# Reading the interface between a minibinder and a rubrerythrin family protein

The starting design is a helical minibinder of 83 residues. It rests, mainly by its second and third helices, against a rubrerythrin family protein from Oceanospirillaceae.

Target: MNMLTRSSIPETIDKAIAIEIAHIKSYRKWALRFRTFSPELGVILQAQAEEMEEHINMLTRHAGNLTHETIASLEANTVDDAISASHFFIVDSGTAKNVLTKAIELKNEAREFYKKCTINELGDSGLINLYNNLTTSKETHIEILVEAQDRFRTRGCSTRHAMALA

Starting design: MSNPDRINEKYDRMAAALEEYAGEMAPEDVARLRYEIRAGRENLLDIVAANPDTDPGALQALLDEWYRESVPYIKEQVAAHAQ

Structure prediction before any mutation:
């Protein structure tokens, strides 16, 4: 187990932004791919990606102007980690469950990162509050995705017959 | 143009894009993508049949975005096979 990180505030915020950028890229692709299987899941994943964009905005405001160049560099250097080599079209419940499991794993990684940031932050109550809020957001996102994943057993086939795409 | 026509036109274009690169991909990836395109088309046709008031503009925008993403995805499979 790694000892508590003593990174400077700008370095920790850069890491946080890099995590959010990578996850947003994956979530946007998954949201699109889910639309021909479960429009509801597509909407959920897109909404979570939009909230993660707001998280970047909040982190950037704490970092000041120096993070603008860093964000551009992180976007250029961040590798998309989506399940692109397995299935482009999510056409069955097995694939959908696998993708949701990965989406939940990414949220757990972010949640654990922010929990560590909260513990390691010294003397900046604004950052401590921000990291706590981000941890809570990830927990809420996970609960929504787990509930959606559990519903596949009862709703997977019927969503194609009942829901309009938008 | 009907919503089923919009779906079939765009899925025909995605299928054509796949076949353009099929000789440069692993055979199992070609077979998987052929299945996924066919099944995705069938799923979406079923959805619009069950929802005749589906907004054609929203559907067209979705299909256009799907097509735009599908071509880079296919090229990623080509690059992976070439290594």
């Amino acid at each position: 187990m790694n000892m508590l990180t003593r990174s400077s505030i700008p370095e920790t915020i850069d890491k946080a932004i890099a995590i959010e950028i990578a996850h947003i890229k994956s979530y946007r692709k998954w949201a699109l791919r889910f639309r021909t299987f479960s429009p509801e899941l597509g909407v959920i994943l897109q909404a979570q990606a939009e909230e993660m964009e707001e998280h970047i905005n909040m982190l950037t405001r704490h970092a000041g102007n120096l993070t603008h160049e860093t964000i551009a560099s992180l976007e250029a250097n961040t590798v998309d980690d989506a399940i692109s080599a397995s299935h482009f079209f999510i056409v069955d419940s097995g694939t959908a469950k696998n993708v949701l499991t990965k989406a939940i794993e990414l949220k757990n990684e972010a949640r654990e990162f922010y929990k560590k940031c909260t513990i390691n932050e010294l003397g900046d109550s604004g950052l401590i509050n921000l990291y706590n809020n981000l941890t809570t957001s990830k927990e809420t996102h996970i609960e929504i995705l787990v509930e959606a994943q559990d519903r596949f057993r009862t709703r997977g086939c019927s969503t194609r017959h009942a829901m309009a795409l938008a | 143009m009907s919503n089923p026509d919009r779906i079939n036109e765009k899925y025909d274009r995605m299928a054509a894009a796949l076949e353009e690169y099929a000789g440069e991909m692993a055979p199992e990836d070609v077979a998987r993508l052929r299945y996924e395109i066919r099944a995705g088309r069938e799923n979406l046709l079923d959805i619009v049949a069950a929802n005749p008031d589906t907004d054609p503009g929203a559907l067209q925008a979705l299909l256009d975005e799907w097509y735009r993403e599908s071509v880079p995805y296919i090229k990623e499979q080509v690059a992976a096979h070439a290594q």

Every structure and binding outcome here comes from prediction rather than measurement.

A target loop carries His87, Phe88, Phe89 and Val91. The binder's Tyr11, Met14 and Ile37 gather around that Phe89, while its Glu36 hydrogen-bonds to the loop. The binder's third helix lies across the target's Phe88 and a helical stretch that includes Leu32, Arg35 and Thr36.

## 1. E36I and I47D

Is binding gained or reduced with E36I and I47D?

Result: Predicted binding is reduced, so the starting design remains the working design.

On the second helix, Glu36 hydrogen-bonds to the target's His87 and the backbone of Phe88 and Phe89, while Ile47 touches target Arg160. An isoleucine side chain cannot make those bonds, but the variant has no reliably modelled placement, and neither mutation can be singled out.

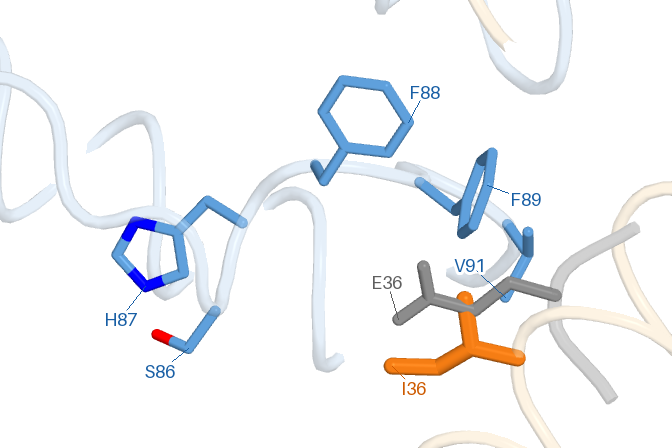
E36I beside target His87, Phe88 and Phe89, with the old side chain gray, the new one orange and target residues blue. These views use one predicted model apiece and draw its polar contacts as dashes; only those that persist from model to model count as bonds in the text.

## 2. L62M

How should L62M rank against the working design?

Result: About level in predicted binding, and it is not kept.

Leu62, on the third helix, touches the target's Leu32, Arg35 and Leu165. Methionine retains only Arg35, which suggests that the other contacts matter little.

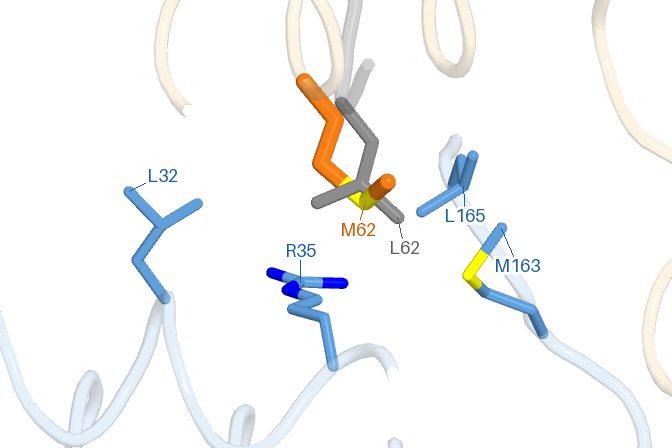
L62M with target Leu32, Arg35 and Leu165.

## 3. I47Q and W66L

Should the pairing of I47Q and W66L be avoided?

Result: No, it boosts predicted binding, and both mutations enter the working design.

Position 47 trades packing against target Arg160 for a hydrogen bond to the backbone of target Thr36 and contact with Pro39. On the third helix, the smaller Leu66 keeps the target's Leu32 and Phe88 but gives up Thr36 and Phe89. Binder Tyr73 gains a bond to the backbone of target Ala85, while binder Glu36 releases target His87. The new backbone bonds may outweigh the losses, though the credit cannot be divided between the mutations.

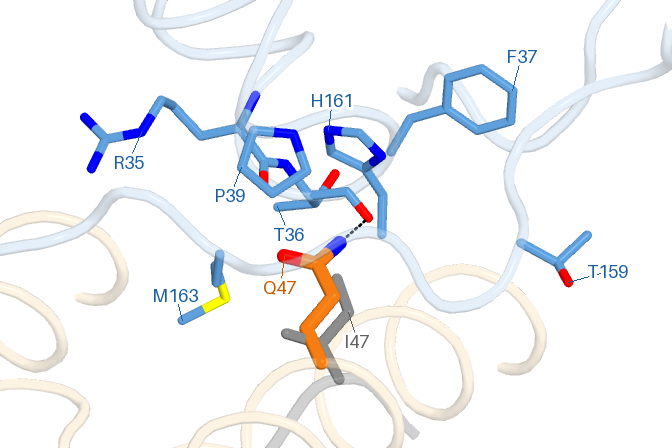
I47Q with target Arg35, Thr36 and Pro39.

## 4. L44M

If we swap in L44M, does the binder hold the target any differently?

Result: Not really; the modelled hold is much the same, and Leu44 stays.

Either side chain reaches from the second helix to target Thr36, as suits two hydrophobic residues of similar size. Binder Glu36 recovers its bond to target His87 without evident benefit.

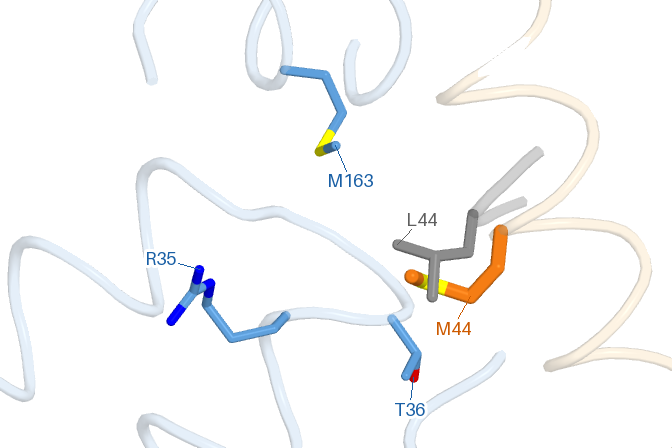
L44M with target Arg35, Thr36 and Met163.

## 5. E36R

How does E36R affect the thermodynamic favourability of binding?

Result: It is predicted to go down, so Glu36 stays.

Arginine touches target Phe89 and Val91 just as glutamate does. Elsewhere, the binder's Met14, Leu66 and Glu69 lose the target's Phe89, Phe88 and Leu32, respectively. A longer side chain of opposite charge may unsettle the surrounding fit.

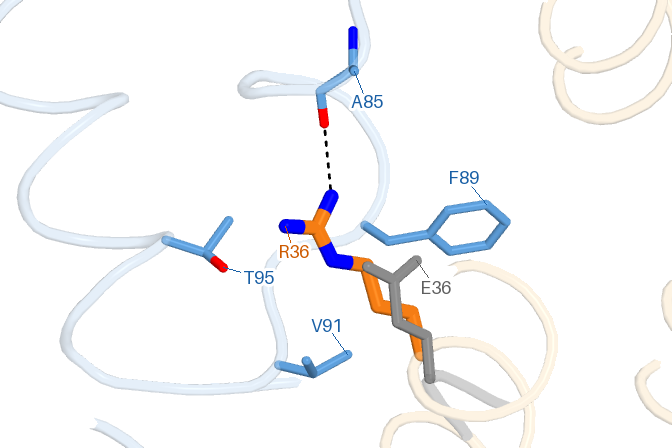
E36R with target Phe89 and Val91.

## 6. G40A

Could you say whether G40A is a favourable change for binding?

Result: Yes, it is predicted to be favourable, and Ala40 joins the working design.

Gly40, on the second helix, only grazes target Val91, whereas alanine rests against target Phe89. The binder shifts, and its Tyr73 moves its backbone bond from target Ala85 to Ser86. The added methyl group plausibly fills a small gap, and alanine also favours a helix more than glycine does.

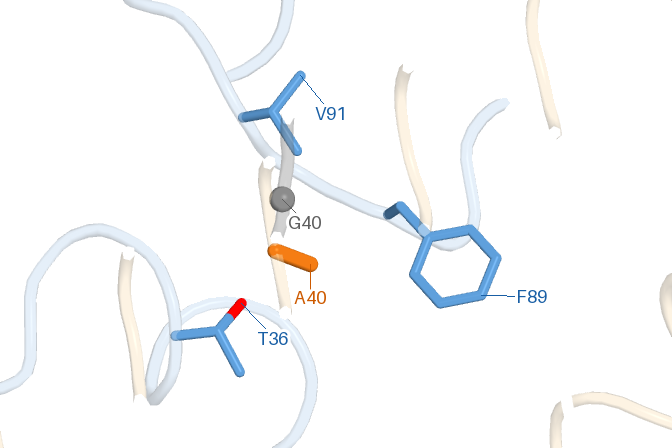
G40A with target Thr36, Phe89 and Val91.

## 7. R32A and A39L

Is binding gained or reduced with R32A and A39L?

Result: Reduced, in the prediction, and neither is kept.

Both lie on the second helix. Arg32 brushes target His87, while alanine finds no lasting contact. Leu39 meets target Val91, as Ala39 already does, and binder Leu66 loses target Phe88. The extra bulk finds no new partner, but either mutation could cause the decline.

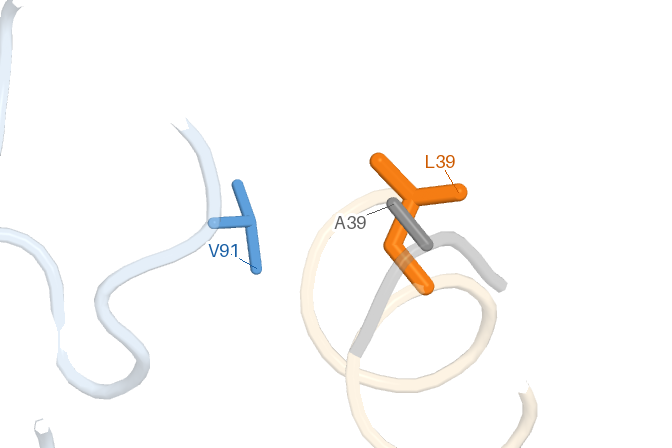
A39L with target Val91.

## 8. N43E and E65V

Where does a variant with N43E and E65V rank against the working design?

Result: Far below it in predicted binding, so both are dropped.

Asn43, on the second helix, hydrogen-bonds to the backbone of target Thr36. Glutamate merely touches that residue and forms a salt bridge with target Arg160. On the third helix, Val65 keeps the contact with target Leu32. The salt bridge may be poor compensation for the backbone bond, or valine may weaken its helix; this variant cannot distinguish the two.

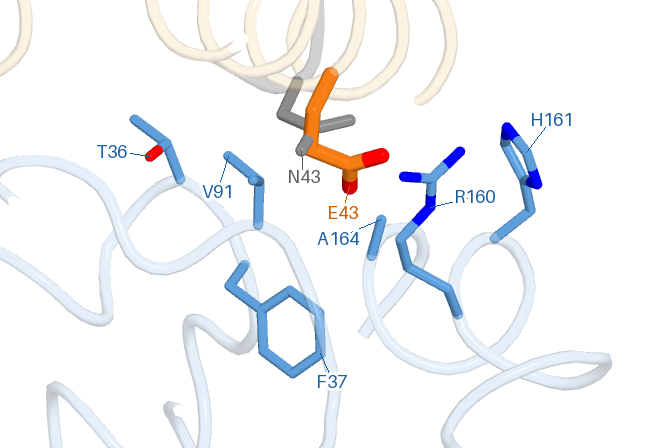
N43E with target Thr36 and Arg160.

## 9. Q47H

Should Q47H be avoided?

Result: Yes, predicted binding drops, and Gln47 stays.

Gln47 now hydrogen-bonds to the target backbone at Arg35 and Thr36 and lies against Pro39. Histidine instead touches target Met163, and the binder shifts. Its rigid ring probably cannot reproduce the reach and bonding geometry of glutamine's amide.

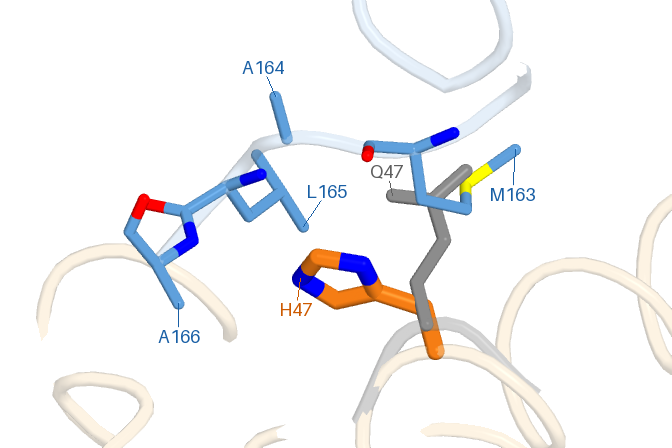
Q47H near target Met163, with the old binder laid onto the new pose.

## 10. E36L and A40L

With E36L and A40L swapped in, does the binder hold on any differently?

Result: Yes, its predicted hold is much weaker, and the working design stands.

Leu36 keeps target Phe89 but loses Val91, while Leu40 reaches target Thr36 as well as Phe89. The binder shifts, its Met14 leaves target Phe89, and its Tyr73 loses the bond to target Ser86. Leucine may overfill the space that suits alanine, although removing Glu36 could matter as much.

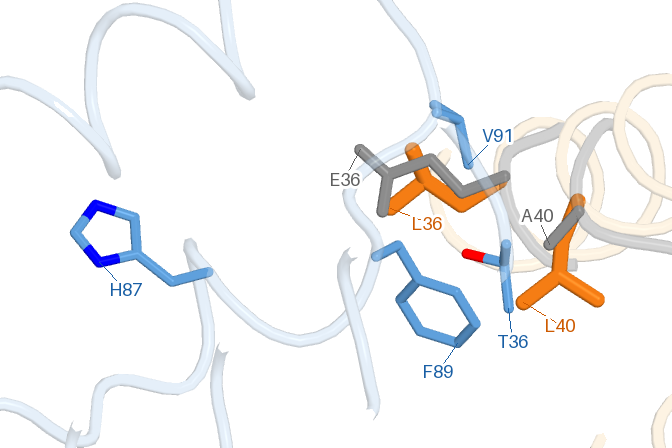
E36L and A40L with target Thr36, His87, Phe89 and Val91.

## 11. A39Y and Q47Y

What do A39Y and Q47Y do to the favourability of binding?

Result: Computed favourability falls sharply, and neither is carried forward.

Tyr39 adds target Phe37 to the existing Val91 contact, but Tyr47 has no stable partner in place of glutamine's backbone bonds. Losing those bonds is a likely cause, consistent with Q47H, though the bulk at position 39 may contribute.

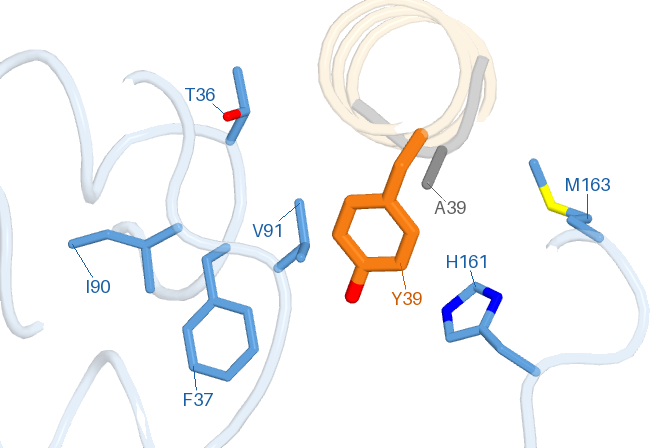
A39Y with target Phe37 and Val91.

## 12. S70L

Is S70L a favourable change for binding the target?

Result: Yes, predicted binding improves, and the working design takes Leu70.

Both residues touch target Phe88 from the third helix, but leucine offers the aromatic ring more nonpolar surface, which probably explains the gain. Binder Glu36 also regains its bonds to the backbone of target Phe88 and Phe89, while binder Leu66 gives up that Phe88.

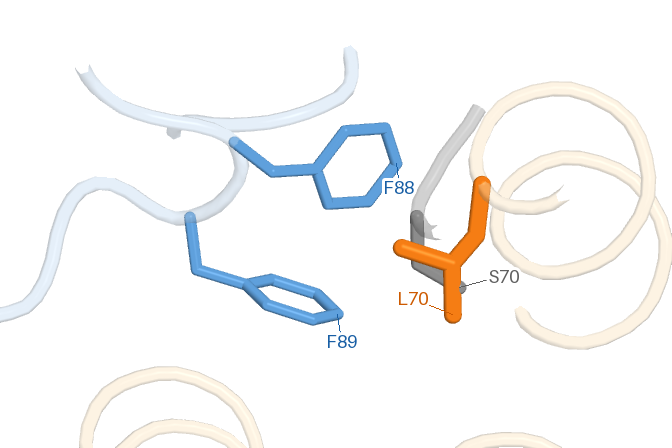
S70L with target Phe88 and Phe89.

## 13. I7V

Is binding gained or reduced with I7V?

Result: Neither; predicted binding is essentially unchanged, and Ile7 stays.

Neither residue at this first-helix position makes lasting contact with the target, so the interface appears indifferent to the trim.

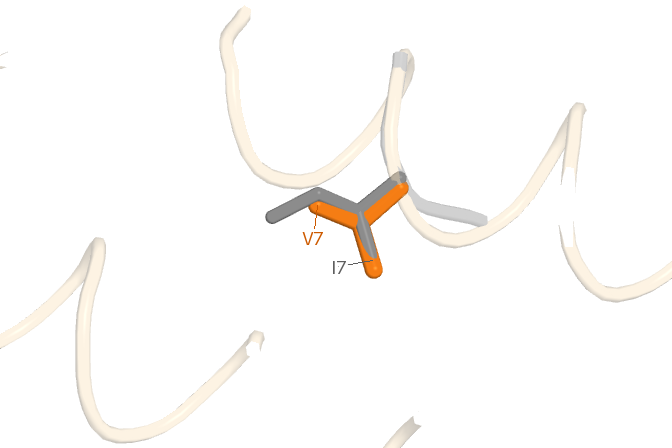
I7V, with no target residue close enough to be drawn.

## 14. A39K

How should A39K rank against the working design?

Result: Roughly level in modelled binding, so Ala39 remains.

Lysine touches target Val91 just as alanine does, perhaps with its flexible stem while the charge stays in water. Side-chain length alone therefore seems no obstacle here.

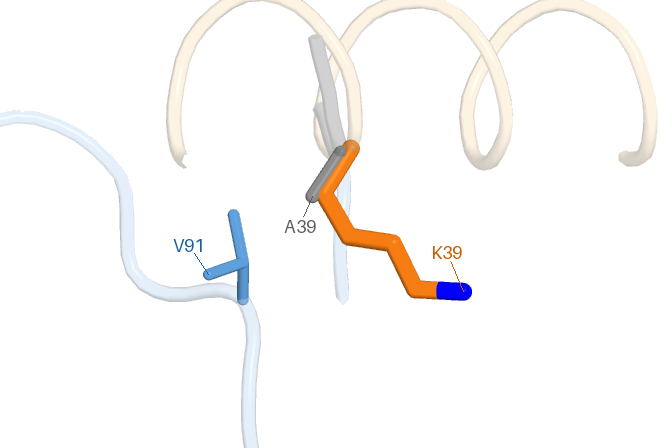
A39K with target Val91.

## 15. Y73M

Should Y73M be avoided?

Result: Yes, predicted binding drops steeply, and Tyr73 stays.

From the third helix, tyrosine hydrogen-bonds to the backbone of target Ala85 and leans on His87 and Phe88. Methionine touches target Ala85 and Phe88 but loses the bond and His87. Binder Glu76 no longer sits near the like-charged target Asp80, yet any relief seems too small to replace tyrosine's ring and hydroxyl.

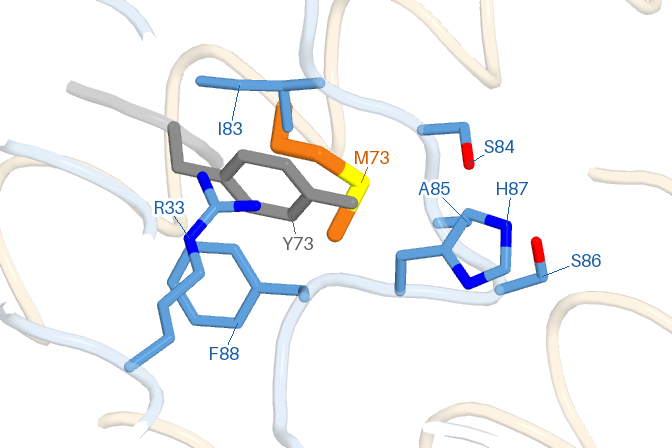
Y73M with target Ala85, His87 and Phe88.

## 16. Y73L

If we swap in Y73L, does the binder's hold change?

Result: Yes, it is predicted to loosen, and the mutation is not kept.

Leucine touches only target Ala85, without the hydrogen bond, and binder Gln77 also comes against that residue. Again, hydrophobicity alone appears insufficient. The contacts do not clearly explain why leucine costs less than methionine.

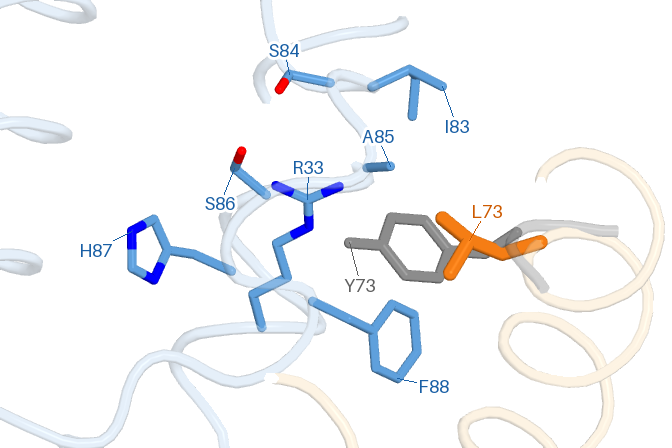
Y73L with target Ala85, His87 and Phe88.

## What the target wants

The best design overall is variant 12, which carries G40A, I47Q, W66L and S70L. It is predicted to bind far better than the starting design, with a confidently modelled interface.

Final design: MSNPDRINEKYDRMAAALEEYAGEMAPEDVARLRYEIRAARENLLDQVAANPDTDPGALQALLDELYRELVPYIKEQVAAHAQ

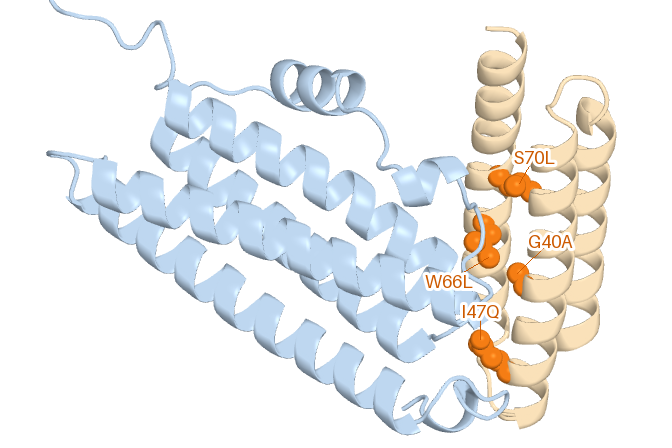
The final complex, with the target pale blue, the binder pale orange and side chains that differ from the start as orange spheres.

The predictions favour nonpolar cover for the target loop's phenylalanines. The binder's Tyr11, Met14, Ile37, Leu66 and small Ala40 surround target Phe89, while its Leu70 meets target Phe88. They also favour side chains that hydrogen-bond to the target's backbone: glutamate at binder position 36 for Phe88 and Phe89, glutamine at 47 for Arg35 and Thr36, and tyrosine at 73 for Ala85.

Replacing any of those bonding residues is disfavoured in every variant that tries it. Leucine at binder position 40 is suspect too, as are R32A with A39L and N43E with E65V, though all are judged only in pairs. I7V, A39K, L44M and L62M are tolerated but bring no predicted gain.